User: The target is a bacterial anti-sigma factor antagonist.

Target sequence: MASNFTITFEKGIVKIDLPSRLDATNTEGLQNDLKQFIGKKVEKLVFIATNLEYISSAGLRVIIFAKQKIGVDAHIFLIGASDAILNVVKMSGLDNFMTIQDSF

Starting nanobody: QVQLVESGGGLVQAGGSLRLSCGASGTSSSPYFMGWYRQASGKQRELVASIAYFGLTSYADSVKGRFTISRDNAKNTVYLQMNSLKPEDTAVYYCKASLLEGDGWVPYWGQGTQVTVSS

Here is the predicted structure of the unmutated complex.
């Protein structure tokens, strides 16, 4: 099932506007949408988390999938994440593989 | 109970090499990320290298080209090959593993192994 995520790709930059929740109800859809970028020249993979209030383990695994399949050579950004979201990312260890900023 | 046990530390002359290893026991799950941090006396603990279960690595700038992280997923073991060691590499080296437990991520730390590089 296709997701309702807003995703743009321009000048080597993939931007993903994350909704208020990223969990098992919507992660398969996001993963399917991200598969279109596998094999493309992606310089930056940008997750806009300004609206993100909750991320489950399933949600974090989709970000890990993106780093694994799309962002091997790309720079991954997490933008505008709350402290609660940052804690989850840091506890997983994924923070060591991305740039965490207030704005892009 | 998940336990991380480091080994391979010691005293070595500048320019020398050491290989650290760290095994994670007490879990059947493969950690998503494993890595090495170090803490020199009077300083904050800092990342040295991290490796994902699918092989992607990340290194601190200060060790790039000299250190190599690798892992054996079947043994839940991470390795750090340290070449061209400098006195500035002297620190306690800690192993970290991140496991998914239920719907939460739990970091585990080893007790540390001392690496001393003499000039």
């Amino acid at each position: 099932m296709a997701s309702n995520f807003t995703i743009t790709f321009e000048k080597g930059i993939v931007k993903i506007d994350l909704p208020s929740r990223l969990d098992a109800t919507n992660t398969e859809g996001l993963q399917n949408d991200l598969k279109q970028f596998i094999g493309k020249k992606v310089e930056k993979l940008v997750f806009i988390a300004t609206n993100l209030e909750y991320i489950s383990s399933a949600g974090l695994r989709v970000i890990i999938f993106a780093k694994q399949k799309i962002g091997v050579d790309a720079h991954i950004f997490l933008i505008g994440a709350s402290d609660a979201i940052l804690n989850v990312v840091k506890m997983s260890g994924l923070d060591n593989f991305m740039t965490i900023q207030d704005s892009f | 109970q998940v336990q991380l046990v480091e080994s391979g530390g010691g005293l070595v002359q500048a320019g020398g090499s050491l290989r650290l290893s760290c095994g994670a026991s007490g879990t059947s799950s493969s950690p998503y990320f494993m890595g090495w941090y170090r803490q020199a006396s009077g300083k904050q603990r800092e990342l040295v290298a991290s490796i994902a279960y699918f092989g992607l690595t990340s290194y601190a700038d200060s060790v790039k080209g000299r250190f190599t992280i690798s892992r054996d997923n079947a043994k839940n073991t991470v390795y750090l090959q340290m070449n061209s060691l400098k006195p500035e590499d002297t620190a306690v080296y800690y192993c970290k593993a991140s496991l998914l437990e239920g719907d939460g991520w739990v970091p585990y730390w080893g007790q540390g192994t001392q690496v001393t590089v003499s000039s």

Advisor: Every structure and binding effect described here is predicted by computation, not measured.

User: Numbering each chain sequentially, what happens with nanobody Ser98 to Glu, in CDR3?

Advisor: Ser98 rests against target Ser92 and hydrogen-bonds to the backbone of Met91 and Ser92. The candidate ranks far lower than the starting design, which remains the current lead. No reliable binding arrangement emerges, probably because a longer, charged side chain cannot fit where serine's small hydroxyl meets the backbone.

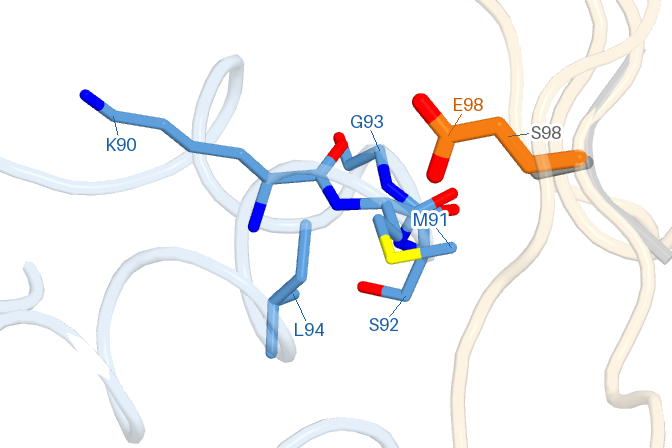
Ser98 to Glu, overlaid on the earlier pose near target Met91, Ser92 and Gly93, with the old side chain gray, the new one orange and target residues blue. Each close-up shows one of several predicted models, with close polar atoms joined by dashes; the description keeps to bonds found in a majority of the models.

User: What about Phe54 to Leu, in CDR2?

Advisor: The ring of Phe54 lies against target Ile64 and Gln68. With leucine, the candidate comes out behind in the prediction. Leu54 keeps Gln68 but loses Ile64, so it seems to give up hydrophobic contact and offer nothing in return.

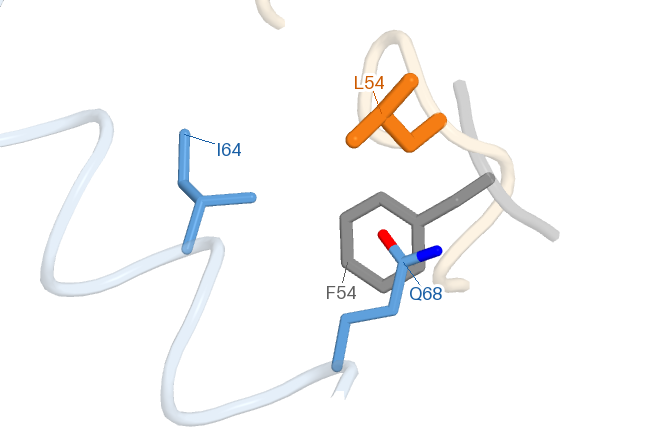
Phe54 to Leu, with target Ile64 and Gln68.

User: And Asp103 to Leu, in CDR3?

Advisor: Asp103 hydrogen-bonds to the target's Tyr54 and to both the side chain and backbone of its Ser57. The modelled interface deteriorates. Leu103 makes no lasting contact, and nanobody Trp105 loses target Ile64. A hydrocarbon side chain cannot replace those hydrogen bonds, which may help position the loop.

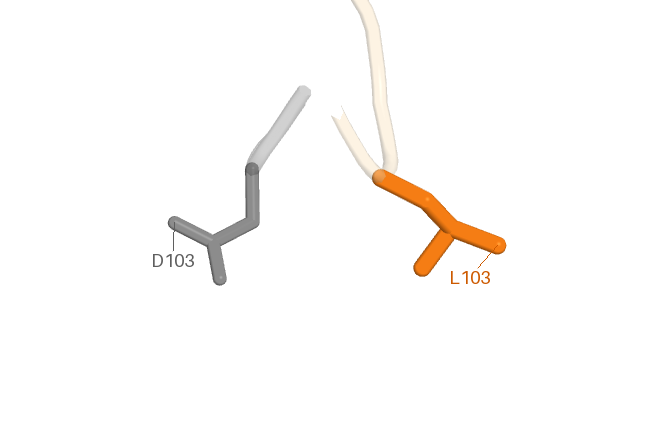
Asp103 to Leu, with the old binder overlaid on the new pose and no target residue near enough to draw.

User: How does Asp103 to Gly fare?

Advisor: This removes the carboxylate that bonds to target Tyr54 and Ser57, and the candidate ranks lower. Gly103 has no stable partner, while nanobody Leu100 loses target Ser57 and Trp105 loses Ile64. In CDR2, Phe54 trades packing on Gln68 for a backbone hydrogen bond, and Leu56 reaches Ile64. Since glycine adds no bulk, the missing polar contacts are a likelier cause than crowding.

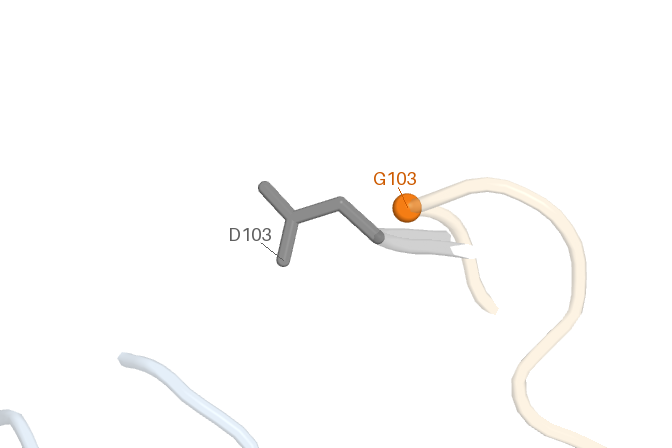
Asp103 to Gly, with the old binder overlaid on the new pose and no target residue within drawing range.

User: What does Trp105 to Leu do?

Advisor: This CDR3 tryptophan spans target Leu60, Ile64, Met91 and Ser92. Leucine puts the candidate behind the current lead. It retains only Leu60 and Ser92, while nanobody Ser98 loses its bond to Met91 and Leu100 leaves Ser57. Nanobody Ser58 gains contact with Asn96, and Asp103 a backbone-to-backbone bond with Ser57, but these apparently cannot replace a broad ring over a largely hydrophobic patch.

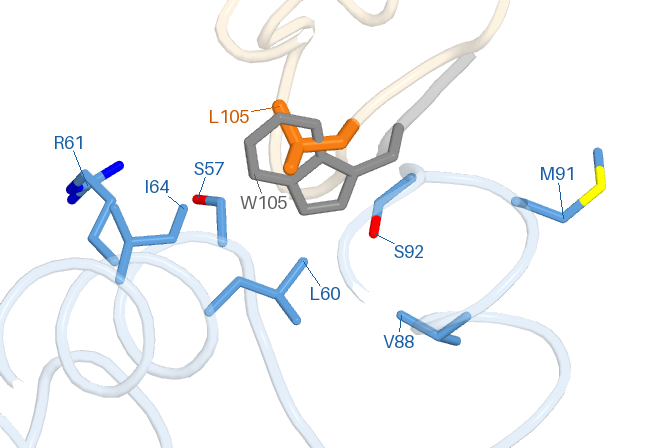
Trp105 to Leu, with target Leu60, Ile64, Met91 and Ser92.

User: What happens with Phe54 to Ile?

Advisor: Starting again from the ring that touches target Ile64 and Gln68, the modelled interface deteriorates. Ile54 keeps both partners, so its own contacts do not explain the result. The cost may lie in CDR3, where Asp103 loses a hydrogen bond to target Ser57 and Trp105 loses Ile64.

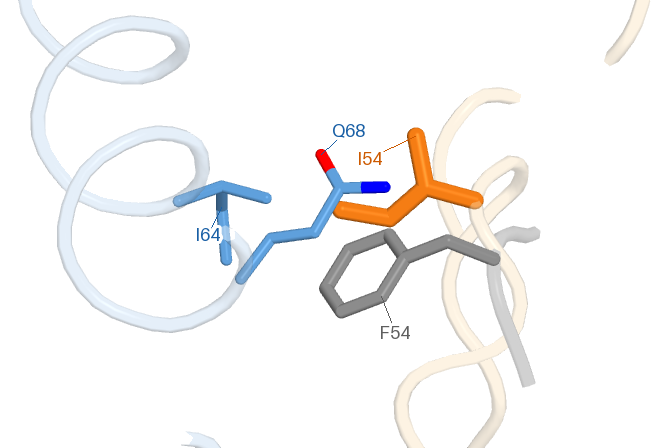
Phe54 to Ile, beside target Ile64 and Gln68.

User: And Ser50 to Phe, in CDR2?

Advisor: Ser50 sits against target Asn96 and Phe97. This candidate comes out far behind in the prediction, with no dependable pose. An aromatic partner for Phe97 is chemically plausible, but the space that holds a serine is probably too tight for a ring.

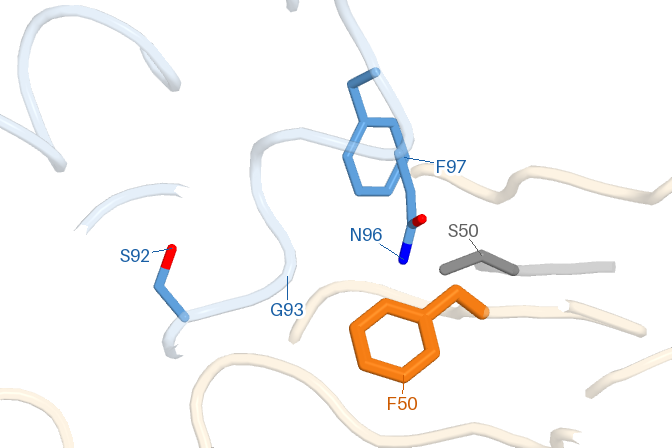
Ser50 to Phe, near target Gly93, Asn96 and Phe97.

User: How about Asp103 to Val?

Advisor: The aspartate's bonds to target Tyr54 and Ser57 are at stake, and the candidate ranks lower. Val103 finds no consistent contact, nanobody Trp105 loses Ile64, and nanobody Phe54 exchanges packing on Gln68 for a backbone hydrogen bond. Leucine, glycine and valine differ in shape but all lack a polar side chain, suggesting that polarity matters here in this design.

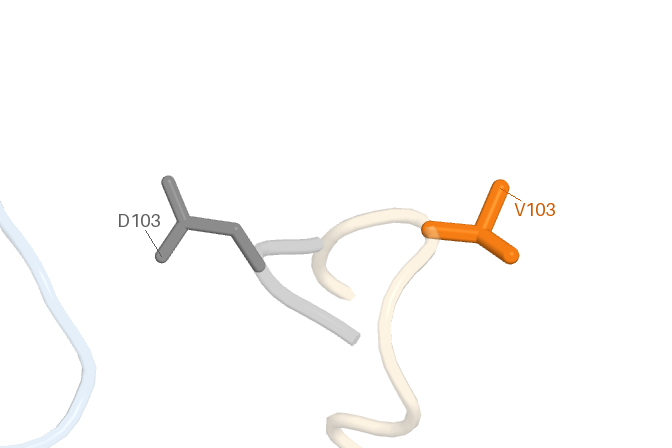
Asp103 to Val, with the old binder overlaid on the new pose and no target residue close enough to show.

User: What does Phe33 to Leu do, in CDR1?

Advisor: Phe33 has many neighbors on the target: Ile64, Ser92, Gly93, Leu94 and Phe97. The modelled interface deteriorates sharply, and the nanobody cannot be placed with confidence. Leucine preserves hydrophobic character, so that property alone appears insufficient at this position.

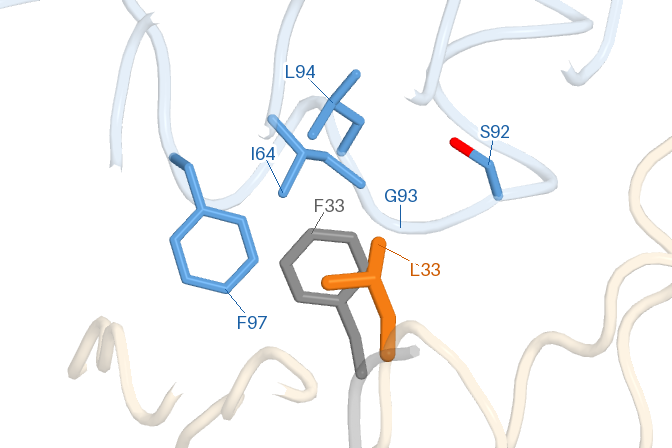
Phe33 to Leu, with target Ile64, Ser92, Gly93, Leu94 and Phe97.

User: And Phe33 to Tyr?

Advisor: This adds a hydroxyl to the ring lying among target Ile64, Phe97 and residues 92 to 94. The candidate ranks far lower and has no trustworthy pose. There may be no room for the hydroxyl at the ring's tip, or no partner to satisfy it once buried.

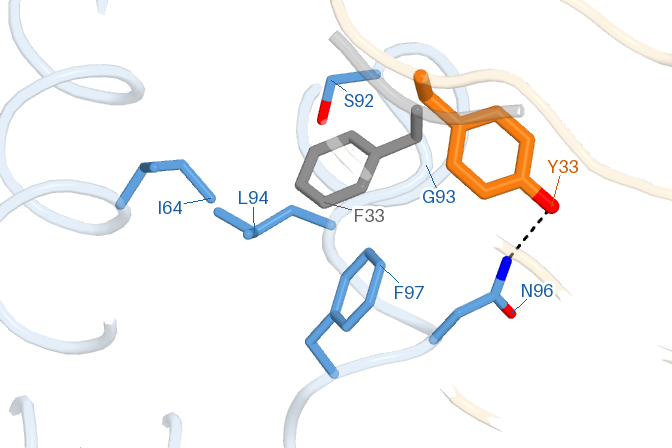
Phe33 to Tyr, among target Ile64, Ser92, Gly93, Leu94, Asn96 and Phe97.

User: What about Ser58 to Leu together with Asp103 to Pro?

Advisor: Nanobody Ser58, in CDR2, bonds to the backbone of target Asn96 and touches Phe97, while Asp103 bonds to target Tyr54 and Ser57. The pair comes out far behind in the prediction, without a convincing pose. Both substitutions remove hydrogen-bonding groups, and proline may also distort CDR3, but their effects cannot be separated. The starting design is still the current lead.

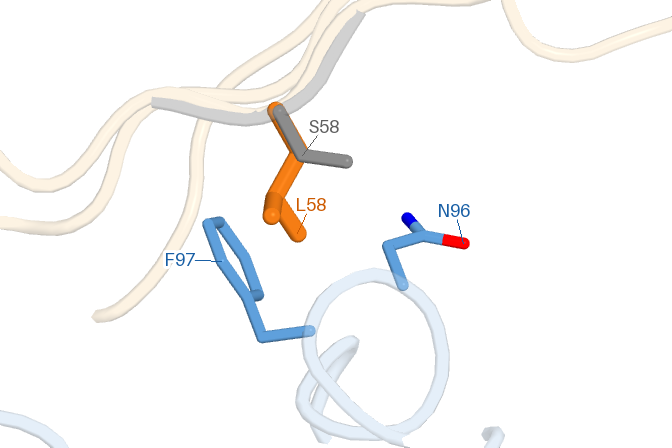
Ser58 to Leu, overlaid on the earlier pose beside target Asn96 and Phe97.

User: What about Phe33 to Thr together with Trp105 to Phe?

Advisor: Phe33 contacts target Ile64, Phe97 and residues 92 to 94, and Trp105 covers Leu60, Ile64, Met91 and Ser92. The modelled interface improves, and this candidate becomes the current lead.

Thr33 hydrogen-bonds to the backbone of Ser92 and touches Gly93. Phe105 keeps Leu60, Met91 and Ser92, exchanging Ile64 for Ser57. Nanobody Tyr32 shifts from Arg61 to Leu94, Ser98 loses its bond to Ser92, and Asp103 loses one to Ser57. Two smaller side chains may let the loops settle differently, with threonine supplying a bond that leucine could not. Neither substitution is tested alone, so the credit belongs to the pair.

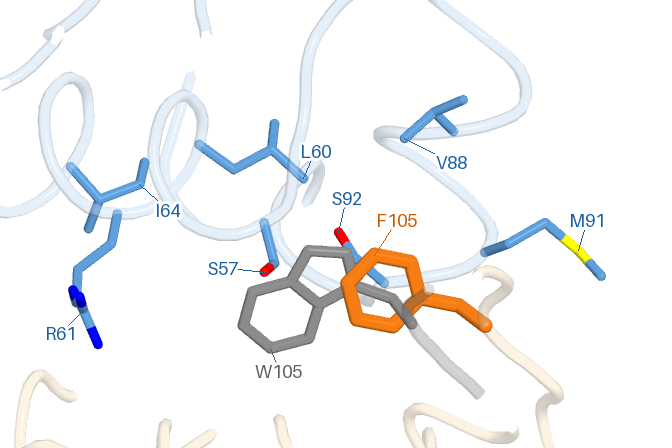
Trp105 to Phe, with target Ser57, Leu60, Ile64, Met91 and Ser92.

User: On that background, what does Phe54 to Thr do?

Advisor: In the current lead, nanobody Phe54 lies against target Ile64 and Phe65. Threonine ranks higher and is carried forward. Thr54 touches Ile64 and Gln68 and hydrogen-bonds to Gln68, while nanobody Tyr32 gains contact with Leu60 and Arg61, including a bond to the Arg61 backbone. Threonine's methyl and hydroxyl plausibly suit this mixed surface. Leucine and isoleucine cannot make that side-chain bond, although they are tested on a different background.

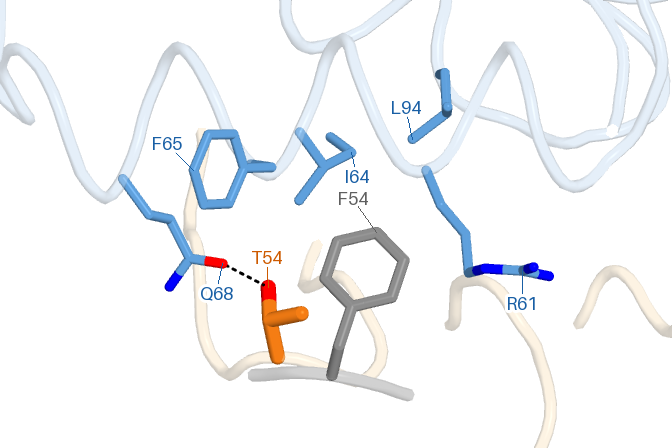
Phe54 to Thr, with target Ile64, Phe65 and Gln68.

User: How do Tyr32 to Thr and Ser50 to Gln fare together?

Advisor: Tyr32, in CDR1, now contacts target Leu60, Arg61, Ser92 and Leu94 and bonds to the backbone of Ser57 and Arg61. Ser50 still touches Asn96 and Phe97. The candidate comes out behind in the prediction, so neither substitution is kept. Thr32 only grazes Ser92, whereas Gln50 keeps serine's partners, adds Gly93, and bonds to Asn96 and the Gly93 backbone. Losing the ring may outweigh those gains, but glutamine's size could also contribute.

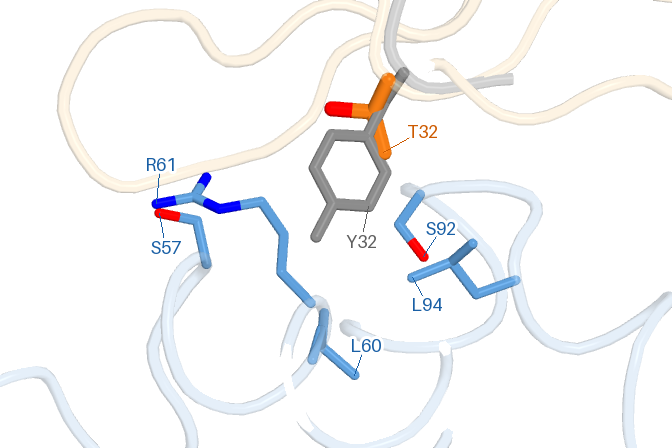
Tyr32 to Thr, with target Ser57, Leu60, Arg61, Ser92 and Leu94.

User: What about Ser50 to Leu?

Advisor: Replacing the serine beside target Asn96 and Phe97 makes the candidate rank lower than the current lead. Leu50 keeps both neighbors and adds Gly93, and nanobody Tyr32 and Tyr53 gain contact with Ile64. These added contacts do not explain the decline. Every larger residue tried here appears in a lower-ranking candidate, which suggests limited room.

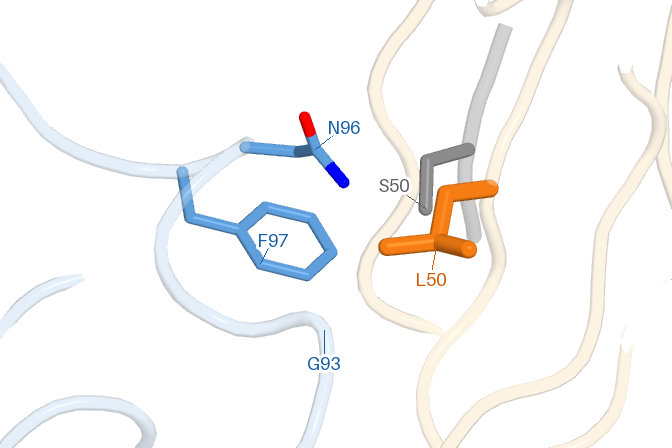
Ser50 to Leu, near target Gly93, Asn96 and Phe97.

User: And Tyr32 to Phe?

Advisor: Tyr32 lies against target Leu60, Arg61, Ser92 and Leu94, with bonds to the backbone of Ser57 and Arg61. The modelled interface improves, making this the current lead. Phe32 loses the bonds but keeps the packing and adds Ile64. Nanobody Tyr53 also reaches Ile64, while Phe105 gives up a contact with Val88. A plain ring probably settles better into this largely hydrophobic site, where the hydrogen bonds seem dispensable.

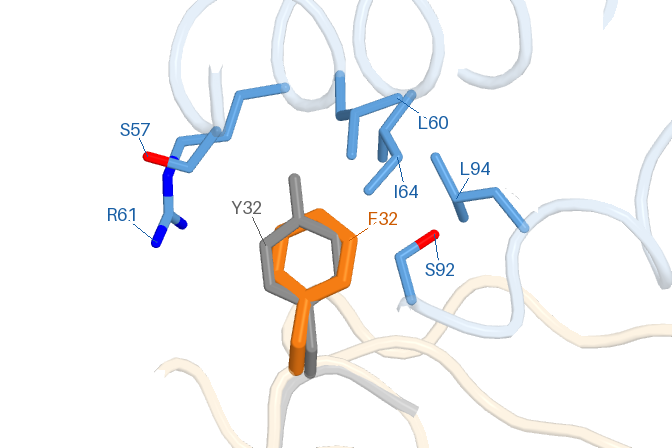
Tyr32 to Phe, with target Ser57, Leu60, Arg61, Ile64, Ser92 and Leu94.

User: Which design is best overall, and what does this target want from a binder?

Advisor: The best combines Tyr32 to Phe, Phe33 to Thr, Phe54 to Thr and Trp105 to Phe. It ranks far higher than the start, with a confidently predicted interface.

Final nanobody: QVQLVESGGGLVQAGGSLRLSCGASGTSSSPFTMGWYRQASGKQRELVASIAYTGLTSYADSVKGRFTISRDNAKNTVYLQMNSLKPEDTAVYYCKASLLEGDGFVPYWGQGTQVTVSS

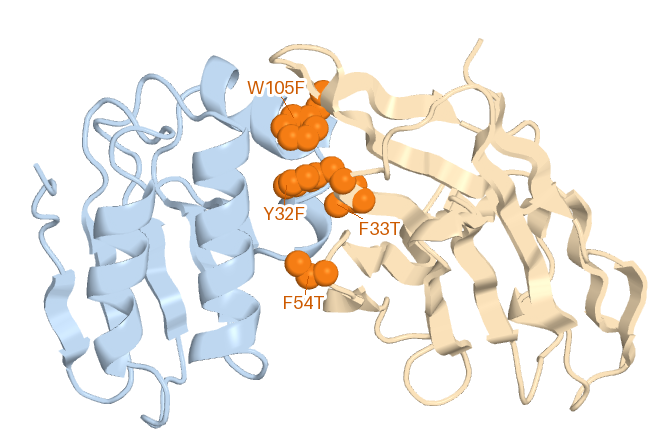
The final complex, with the target pale blue, the nanobody pale orange and side chains that differ from the start as orange spheres.

The predictions favor aromatic rings on the target's hydrophobic helical surface: nanobody Phe32 against Leu60, Ile64 and Leu94, and Phe105, introduced together with Thr33, against Leu60 and Met91. Around them, they favor small hydroxyl-bearing residues. Nanobody Thr33, Ser58 and Ser98 bond to the target backbone at Ser92, Asn96 and Met91 respectively, and Thr54 bonds to Gln68. Nanobody Tyr37 and Tyr53 add bonds to Asn96 and Arg61, though neither is varied.

The predictions disfavor bulk at nanobody position 50, glutamate at 98, leucine or tyrosine at 33, leucine or isoleucine at 54, and leucine at 105. They also favor keeping Asp103 over nonpolar replacements, though that evidence comes from the starting design and it has no steady target contact in the final one. Overall, they favor rings where the target is hydrophobic and compact hydrogen-bonding side chains where its backbone or polar groups are within reach.